# Reshaping an antibody against a bacterial antitoxin

The surface this antibody covers is a patchwork of helices and loops, where aromatic and aliphatic side chains lie beside charged ones. It belongs to the antidote component of a bacterial toxin-antitoxin system. Every structure and every binding outcome here was computed, and none was measured.

Target sequence: MTDWQDRISIDPNVCHGRPCIKGTRIWVSLIVDNLAEGISEQELLAAYPQLTIEDIRAALAYAAEMTRERIIPIPAKATGA

Starting antibody Fv: VH: EVQLVESGGGLVQPGGSLRLSCAASEFSVSSNAMSWVRQAPGKGLEWVSVIFSDGSTYYADSVKGRFTISRDNSKNTLYLQMNSLRAEDTGVYYCARKIGSRLDYWGQGTLVTVSS VL: DIQMTQSPSSLSASVGDRVTITCQASQDIIHGLNWYQQKPGKAPKLLIFDTHLSATGVPSRFSASGSGTDFTFTISSLQPEDIATYYCHQGKTVRTTFGQGTRLEIK

Co-folded model of the target and the binder:
């Protein structure tokens, strides 16, 4: 199970307030965009040596969580389908 | 430390041919995308060609059909075969390693002059 | 192909000045924008990649930001050794393109 909460930070002074991998300036969106373009996890690790495989998995877990948070039920959110 | 050393430039007549070489150290040319970028005297940078680790190749329209990018993995060397050279091909030719979106290491360049 | 337009094409500034160069892409390149420094007679050197990430050994006075089509490169306090031409470069597409360059001189 990937625990993204310990690997992602939002700090206005580091990543302009965008989510990034903790201890780096690498945006979560950069990781997700590369994967969506078909770049493999191994290619990403080569291009960004400061990342670990766990960081990549954390970026994906964060993105998945953000899609769930965009569906907001009110009272059992009638429109969140 | 990563190093890229170009060679093979020189003076050539229009319609002639040259082969440029780029010797790489501290990484394998077969495991990385490699590019050629050129610069006409007093002008900006122009991408010429790329070869990807899987061997696929791509070219700028200005050189397509005349230039061929290749590599020799046993010599860890990148090549650019330039045929049917024109005056507008004159410039310094750089090889560079492509990682992700960027060209992270560049050679010193080799000068190609196409003149009568 | 994606066209990259830099502004200004040249500029002159004093040591210690804040210098800003902009780059505009003809279509959305998201964050695939890189910045190179080229000193006279030398090969280009990567300074900033993927919009804002610094290459190894690049001084902290160099920074960059932007997204989509509009990108900015900044030297916070110009030093004499920063005399160079600066290029932006989109690496989003295989047929990668460079801006025309910005020549920087010290007054």
């Amino acid at each position: 199970m990937t625990d993204w909460q310990d690997r992602i930070s939002i700090d206005p002074n580091v990543c302009h307030g965008r989510p990034c991998i903790k201890g780096t300036r690498i945006w979560v969106s950069l990781i997700v965009d590369n994967l969506a373009e078909g770049i493999s996890e191994q290619e990403l690790l080569a291009a960004y040596p400061q990342l670990t495989i766990e960081d990549i998995r954390a970026a994906l877990a964060y993105a998945a969580e953000m899609t769930r948070e965009r569906i907001i039920p009110i009272p059992a959110k009638a429109t969140g389908a | 430390e990563v190093q890229l050393v170009e060679s093979g430039g020189g003076l050539v007549q229009p319609g002639g041919s040259l082969r440029l070489s780029c010797a790489a150290s501290e990484f394998s040319v077969s495991s990385n995308a490699m590019s050629w970028v050129r610069q006409a005297p007093g002008k900006g940078l122009e991408w010429v060609s790329v070869i990807f680790s899987d061997g696929s190749t791509y070219y700028a329209d200005s050189v397509k059909g005349r230039f061929t990018i290749s590599r020799d993995n046993s010599k860890n060397t990148l090549y650019l075969q330039m045929n049917s050279l024109r005056a507008e091909d004159t410039g310094v030719y750089y090889c560079a390693r492509k990682i992700g979106s960027r060209l992270d290491y560049w050679g010193q360049g080799t000068l190609v002059t196409v003149s009568s | 192909d994606i066209q990259m337009t830099q502004s200004p094409s040249s500029l002159s500034a004093s040591v210690g000045d804040r210098v800003t160069i902009t780059c505009q892409a003809s279509q959305d390149i998201i964050h695939g924008l890189n910045w190179y420094q080229q000193k006279p007679g030398k090969a280009p050197k990567l300074l900033i990649f993927d919009t804002h990430l610094s290459a190894t050994g690049v001084p902290s006075r160099f920074s960059a930001s932007g997204s989509g089509t509009d990108f900015t490169f900044t030297i916070s306090s110009l030093q004499p050794e920063d005399i160079a031409t600066y290029y932006c470069h989109q690496g989003k597409t295989v047929r990668t393109t460079f801006g025309q360059g910005t020549r920087l001189e010290i007054k």

HC and LC mark the antibody's heavy and light chains, each numbered sequentially, and residues without a prefix belong to the target. At the start, the LC lay across Arg25, Ile26, Trp27, Leu30, Asp33 and Tyr48, while the HC met Ala47. Each round made one or more swaps in the parent, the best design up to then.

## Round 1: LC Asp50Leu

LC Asp50, in CDR-L2, rested against Leu30 and Tyr48 and hydrogen-bonded to the tyrosine. With leucine there, the antibody was predicted to bind worse. Its position on the target became uncertain, but leucine's side chain cannot hydrogen-bond, which was probably the cost.

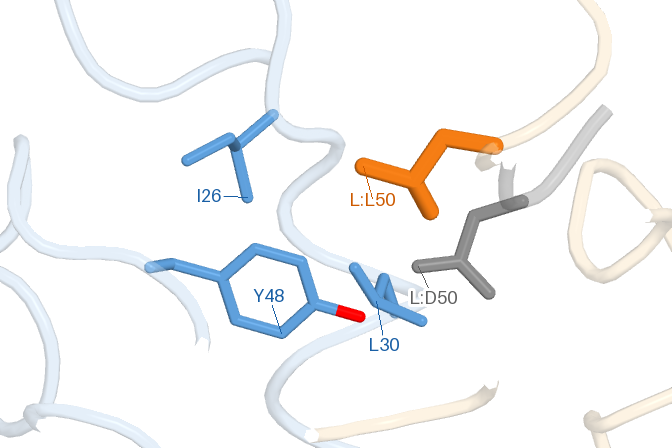
LC Asp50Leu beside Ile26, Leu30 and Tyr48, with the old side chain gray, the new one orange and target residues blue. Throughout, dashed lines are the polar contacts of just the one model drawn; the text follows the consensus of the predictions, so the two can differ.

## Round 2: HC Arg102Tyr

HC Arg102, in CDR-H3, formed a hydrogen bond with the backbone of Ala47. The tyrosine variant scored below the parent and could not be placed reliably. A rigid ring may be unable to reach the backbone as flexible arginine did.

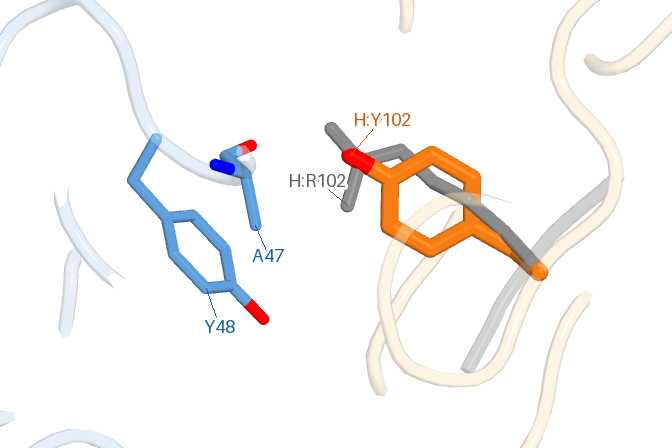
HC Arg102Tyr near Ala47 and Tyr48, overlaid on the parent's pose.

## Round 3: HC Ile99Tyr/LC Phe49Tyr

HC Ile99 leaned on Ala47 from CDR-H3, and the framework residue LC Phe49 lay against Tyr48. When both became tyrosine, the modelled interface deteriorated. No dependable binding geometry emerged, and this pair alone could not show which swap was responsible.

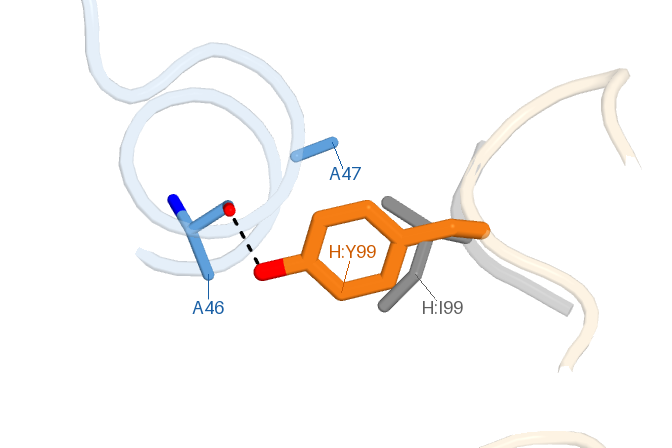
HC Ile99Tyr near Ala46 and Ala47.

## Round 4: HC Ile99Tyr

This time only HC Ile99, the contact with Ala47, was replaced. The result was a poorer predicted binder, again with an uncertain pose. Tyrosine may be too bulky here, and it could explain the previous loss without any help from LC Phe49Tyr.

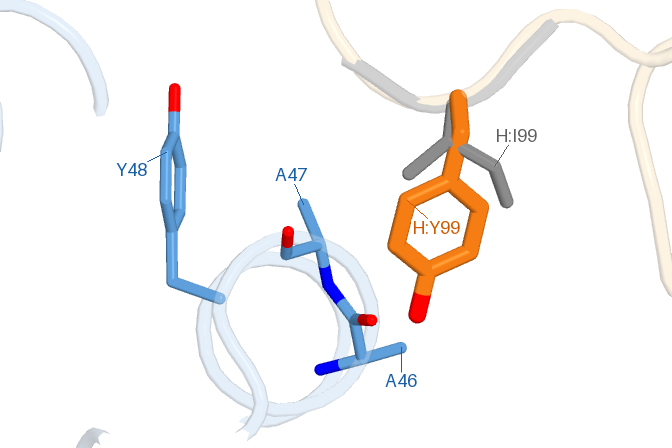
HC Ile99Tyr superimposed on the parent's pose, with Ala46, Ala47 and Tyr48.

## Round 5: LC Asp50Val/His52Tyr

LC Asp50 supplied the hydrogen bond to Tyr48. LC His52 touched Arg25 and Trp27 and made several hydrogen bonds with Arg25, involving both residues' backbones. The double swap was expected to reduce affinity. It left the pose unresolved, perhaps because it disturbed two polar anchors at once.

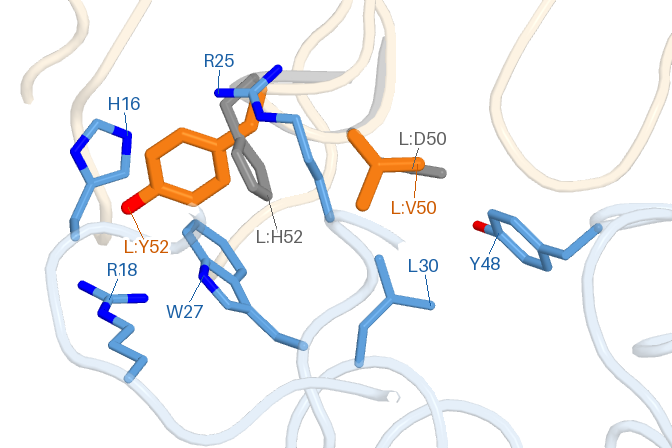
LC Asp50Val/His52Tyr laid onto the parent's pose, near Arg25, Trp27, Leu30 and Tyr48.

## Round 6: LC Leu53Pro/Lys92Arg

LC Leu53 nestled against Arg25, Ile26 and Tyr48, whereas LC Lys92, in CDR-L3, only grazed Glu37. This variant was predicted to bind worse, and its contacts could not be trusted. Proline, which shortens the side chain and constrains the backbone, is the likelier culprit, though it was not tested alone.

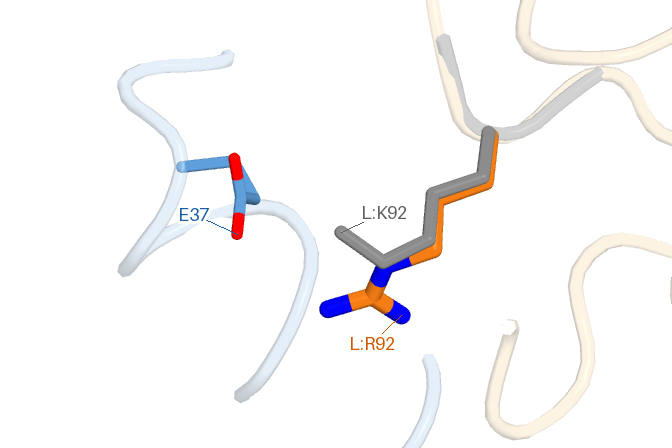
LC Lys92Arg near Glu37, overlaid on the parent's pose.

## Round 7: HC Gly100Ser

HC Gly100, in CDR-H3, made only glancing contact with Ala47. Serine left predicted binding essentially unchanged, so the parent stayed. The new side chain brushed Asn34, Ala47 and Tyr48, apparently fitting without burying much surface.

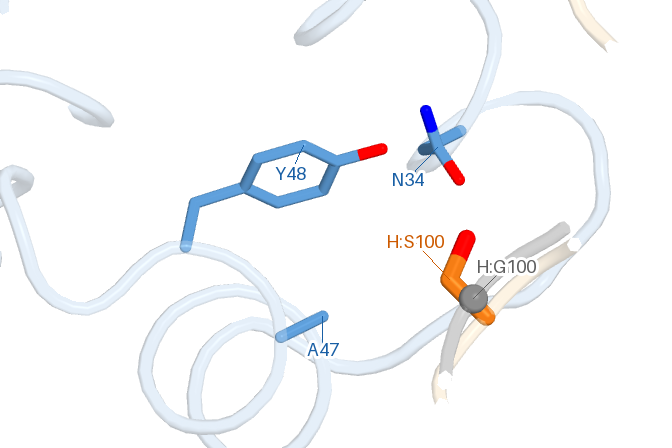
HC Gly100Ser with Asn34, Ala47 and Tyr48.

## Round 8: LC Phe49Met/Leu53Arg

Both original residues touched Tyr48, and LC Leu53 also reached Arg25 and Ile26. The modelled interface deteriorated, and the binding mode was unclear. Losing an aromatic ring or bringing a positive charge near Arg25 could each have contributed.

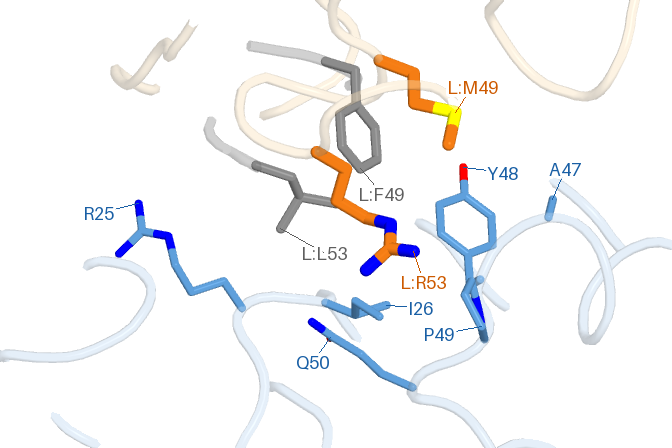
LC Phe49Met/Leu53Arg near Arg25, Ile26, Ala47 and Tyr48.

## Round 9: LC Leu53Asp

Here a negative charge replaced the leucine lying against Arg25, Ile26 and Tyr48. The variant scored below the parent, with no trustworthy placement. Despite the nearby arginine, this site seems to favor leucine's nonpolar bulk over a short, charged side chain.

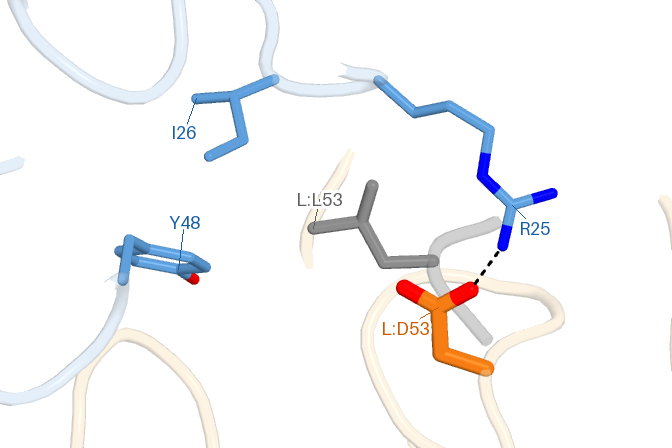
LC Leu53Asp beside Arg25, Ile26 and Tyr48.

## Round 10: LC Thr51Ile

LC Thr51, in CDR-L2, sat against Trp27. Isoleucine gave a better predicted binder, which became the parent. The Trp27 contact remained, and LC His31 now also pressed against Asp33. Isoleucine keeps threonine's branched shape but trades the hydroxyl for more hydrocarbon, probably a better match for the indole ring.

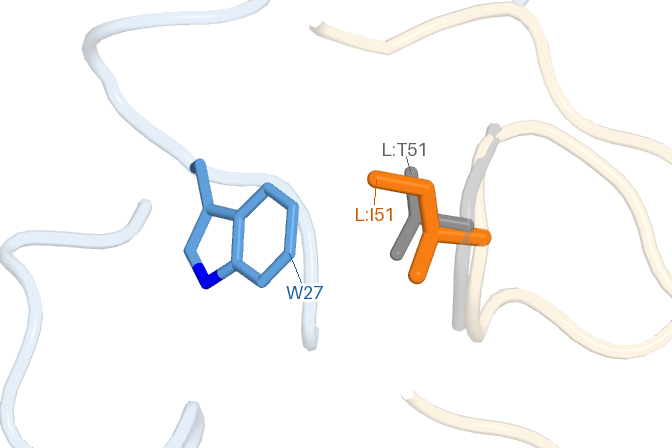
LC Thr51Ile next to Trp27.

## Round 11: LC Asp50Glu

This swap lengthened the acid that touched Leu30 and hydrogen-bonded to Tyr48 by one carbon. The antibody was predicted to bind far worse. No reliable pose was available to show why, but since the charge was preserved, aspartate's exact reach seems to matter.

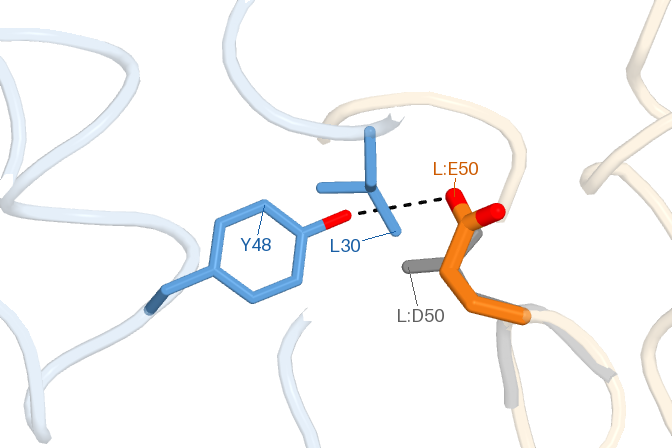
LC Asp50Glu with Leu30 and Tyr48.

## Round 12: LC His31Val

From CDR-L1, LC His31 contacted Trp27, Ser29, Leu30 and Asp33, and hydrogen-bonded to Asp33. Valine was expected to reduce affinity. It kept only the nonbonded contacts with Leu30 and Asp33, and LC Leu53 lost its contact with Tyr48. Histidine's broad ring and polar nitrogens both appear useful on this mixed surface.

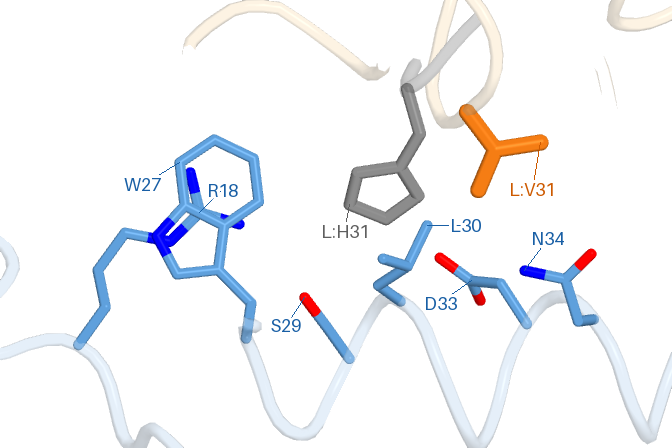
LC His31Val near Trp27, Ser29, Leu30 and Asp33.

## Round 13: HC Ile99Leu/LC Ile30Arg

HC Ile99 rested on Ala47, while LC Ile30, in CDR-L1, skimmed Asp33. The modelled interface improved, and both swaps were carried forward. HC Leu99 kept the Ala47 contact, LC Arg30 still only skimmed Asp33, and LC His31 gained a hydrogen bond to Ser29. A positive charge near Asp33 may have helped, as may leucine's different branching, but neither was isolated.

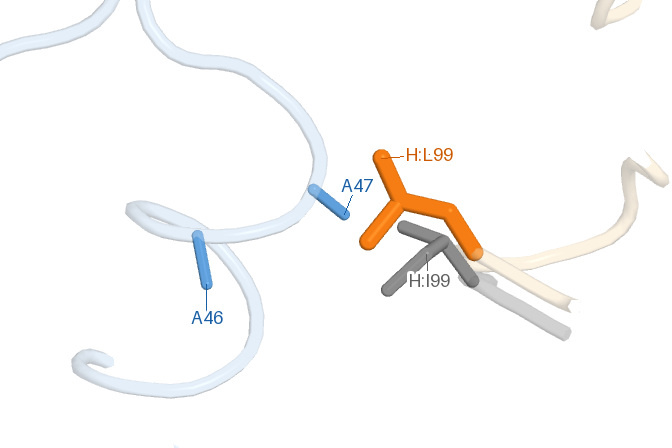
HC Ile99Leu beside Ala46 and Ala47.

## Round 14: HC Leu99Tyr/LC Arg30Val

The same positions changed again, replacing the leucine on Ala47 and the arginine at the edge of Asp33. This design scored far below the parent and had no well-defined pose. The drop fits the earlier trouble with tyrosine at HC 99, though removing the charge may have added to it.

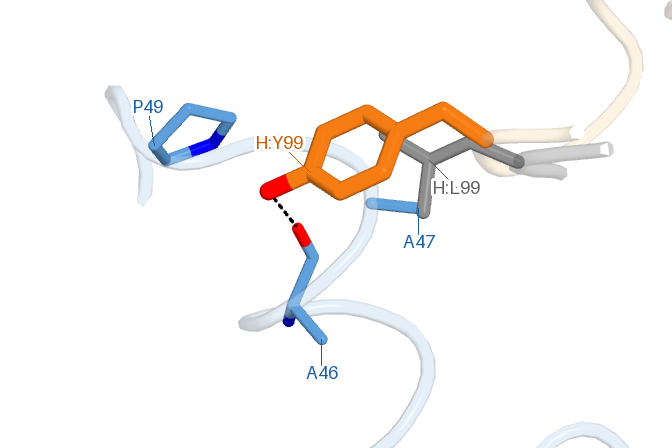
HC Leu99Tyr near Ala46, Ala47 and Pro49.

## Round 15: LC Phe49Leu/Asp50Leu

These neighbors both contacted Tyr48, with LC Asp50 adding its hydrogen bond and a contact with Leu30. Two leucines made a much poorer predicted binder, whose placement was uncertain. LC Asp50Leu had already hurt alone in an earlier parent, so the part played by LC Phe49Leu remained unknown.

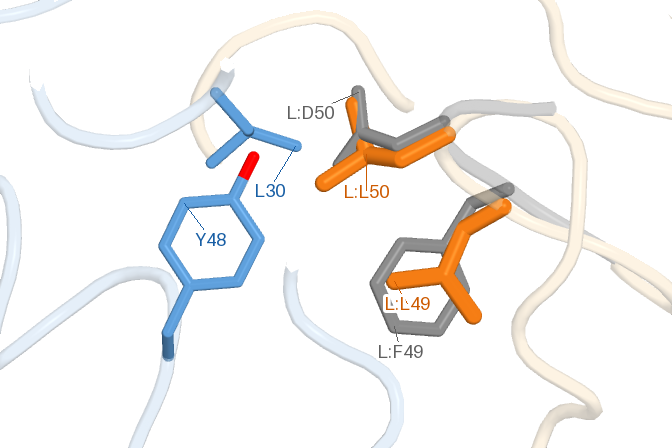
LC Phe49Leu/Asp50Leu superimposed on the parent's pose, with Leu30 and Tyr48.

## Round 16: HC Gly100Ile

HC Gly100 still made just a faint contact with Ala47. Isoleucine was expected to enhance affinity, and this design became the parent. The new side chain settled against Ala47 and Tyr48, probably filling a nonpolar space that serine had been too small and polar to exploit.

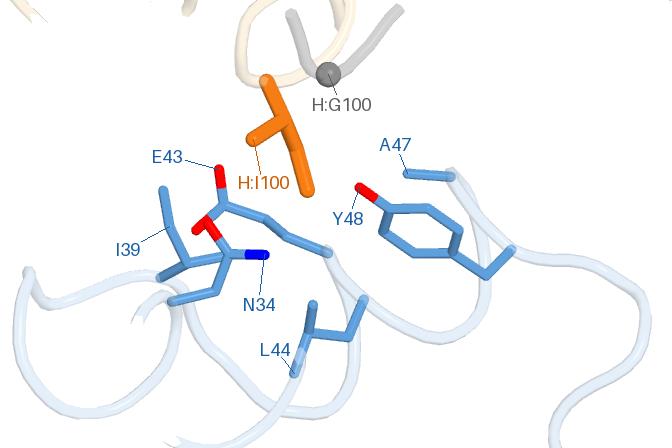
HC Gly100Ile with Asn34, Ile39, Leu44, Ala47 and Tyr48.

## Round 17: LC Leu33Met

LC Leu33, in CDR-L1, had no consistent contact with the target. The methionine variant scored about level with the parent and was not kept. It made no lasting contact either, as might be expected of a conservative swap away from the binding surface.

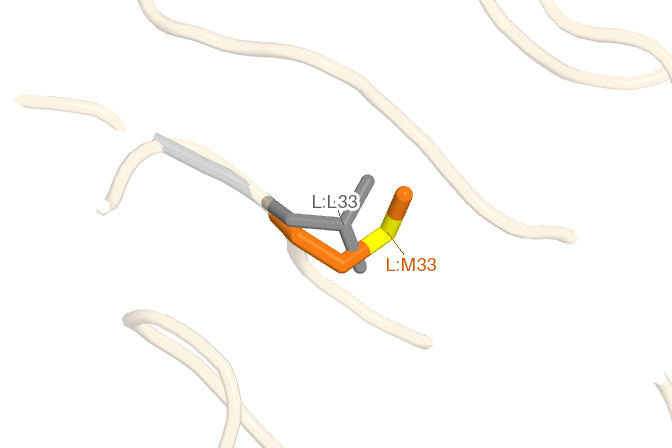
LC Leu33Met, with no target residue close enough to be drawn.

## The final design

The best design came from round 16 and carried HC Ile99Leu/Gly100Ile and LC Ile30Arg/Thr51Ile. It was predicted to bind far better than the starting antibody. In its confidently modelled interface, LC Arg30 formed a salt bridge with Asp33.

Final sequence: VH: EVQLVESGGGLVQPGGSLRLSCAASEFSVSSNAMSWVRQAPGKGLEWVSVIFSDGSTYYADSVKGRFTISRDNSKNTLYLQMNSLRAEDTGVYYCARKLISRLDYWGQGTLVTVSS VL: DIQMTQSPSSLSASVGDRVTITCQASQDIRHGLNWYQQKPGKAPKLLIFDIHLSATGVPSRFSASGSGTDFTFTISSLQPEDIATYYCHQGKTVRTTFGQGTRLEIK

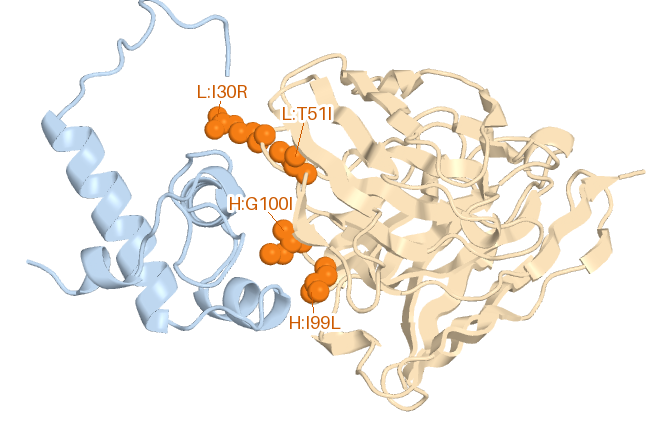
The final complex, with the target pale blue, the antibody pale orange and side chains that differ from the start as orange spheres.

## What this target wants

The predictions favor aliphatic side chains against the target's nonpolar surfaces: isoleucine at LC 51 on Trp27, isoleucine at HC 100 on Ala47 and Tyr48, and leucine at LC 53 against Arg25, Ile26 and Tyr48. Leucine or isoleucine suits HC 99, beside Ala47.

They also favor keeping the polar anchors: LC Asp50 for Tyr48, LC His31 for Ser29 and Asp33, and HC Arg102 for the Ala47 backbone. LC His52 on Arg25, LC Phe49 on Tyr48 and LC Arg30 opposite Asp33 complete the interface, though these were only ever changed alongside other positions.

The models argue against tyrosine at HC 99 or 102, valine at LC 31, aspartate at LC 53, and replacing LC Asp50, even with glutamate. Added hydrocarbon was favored where it met a nonpolar surface and cost no hydrogen bond to the target.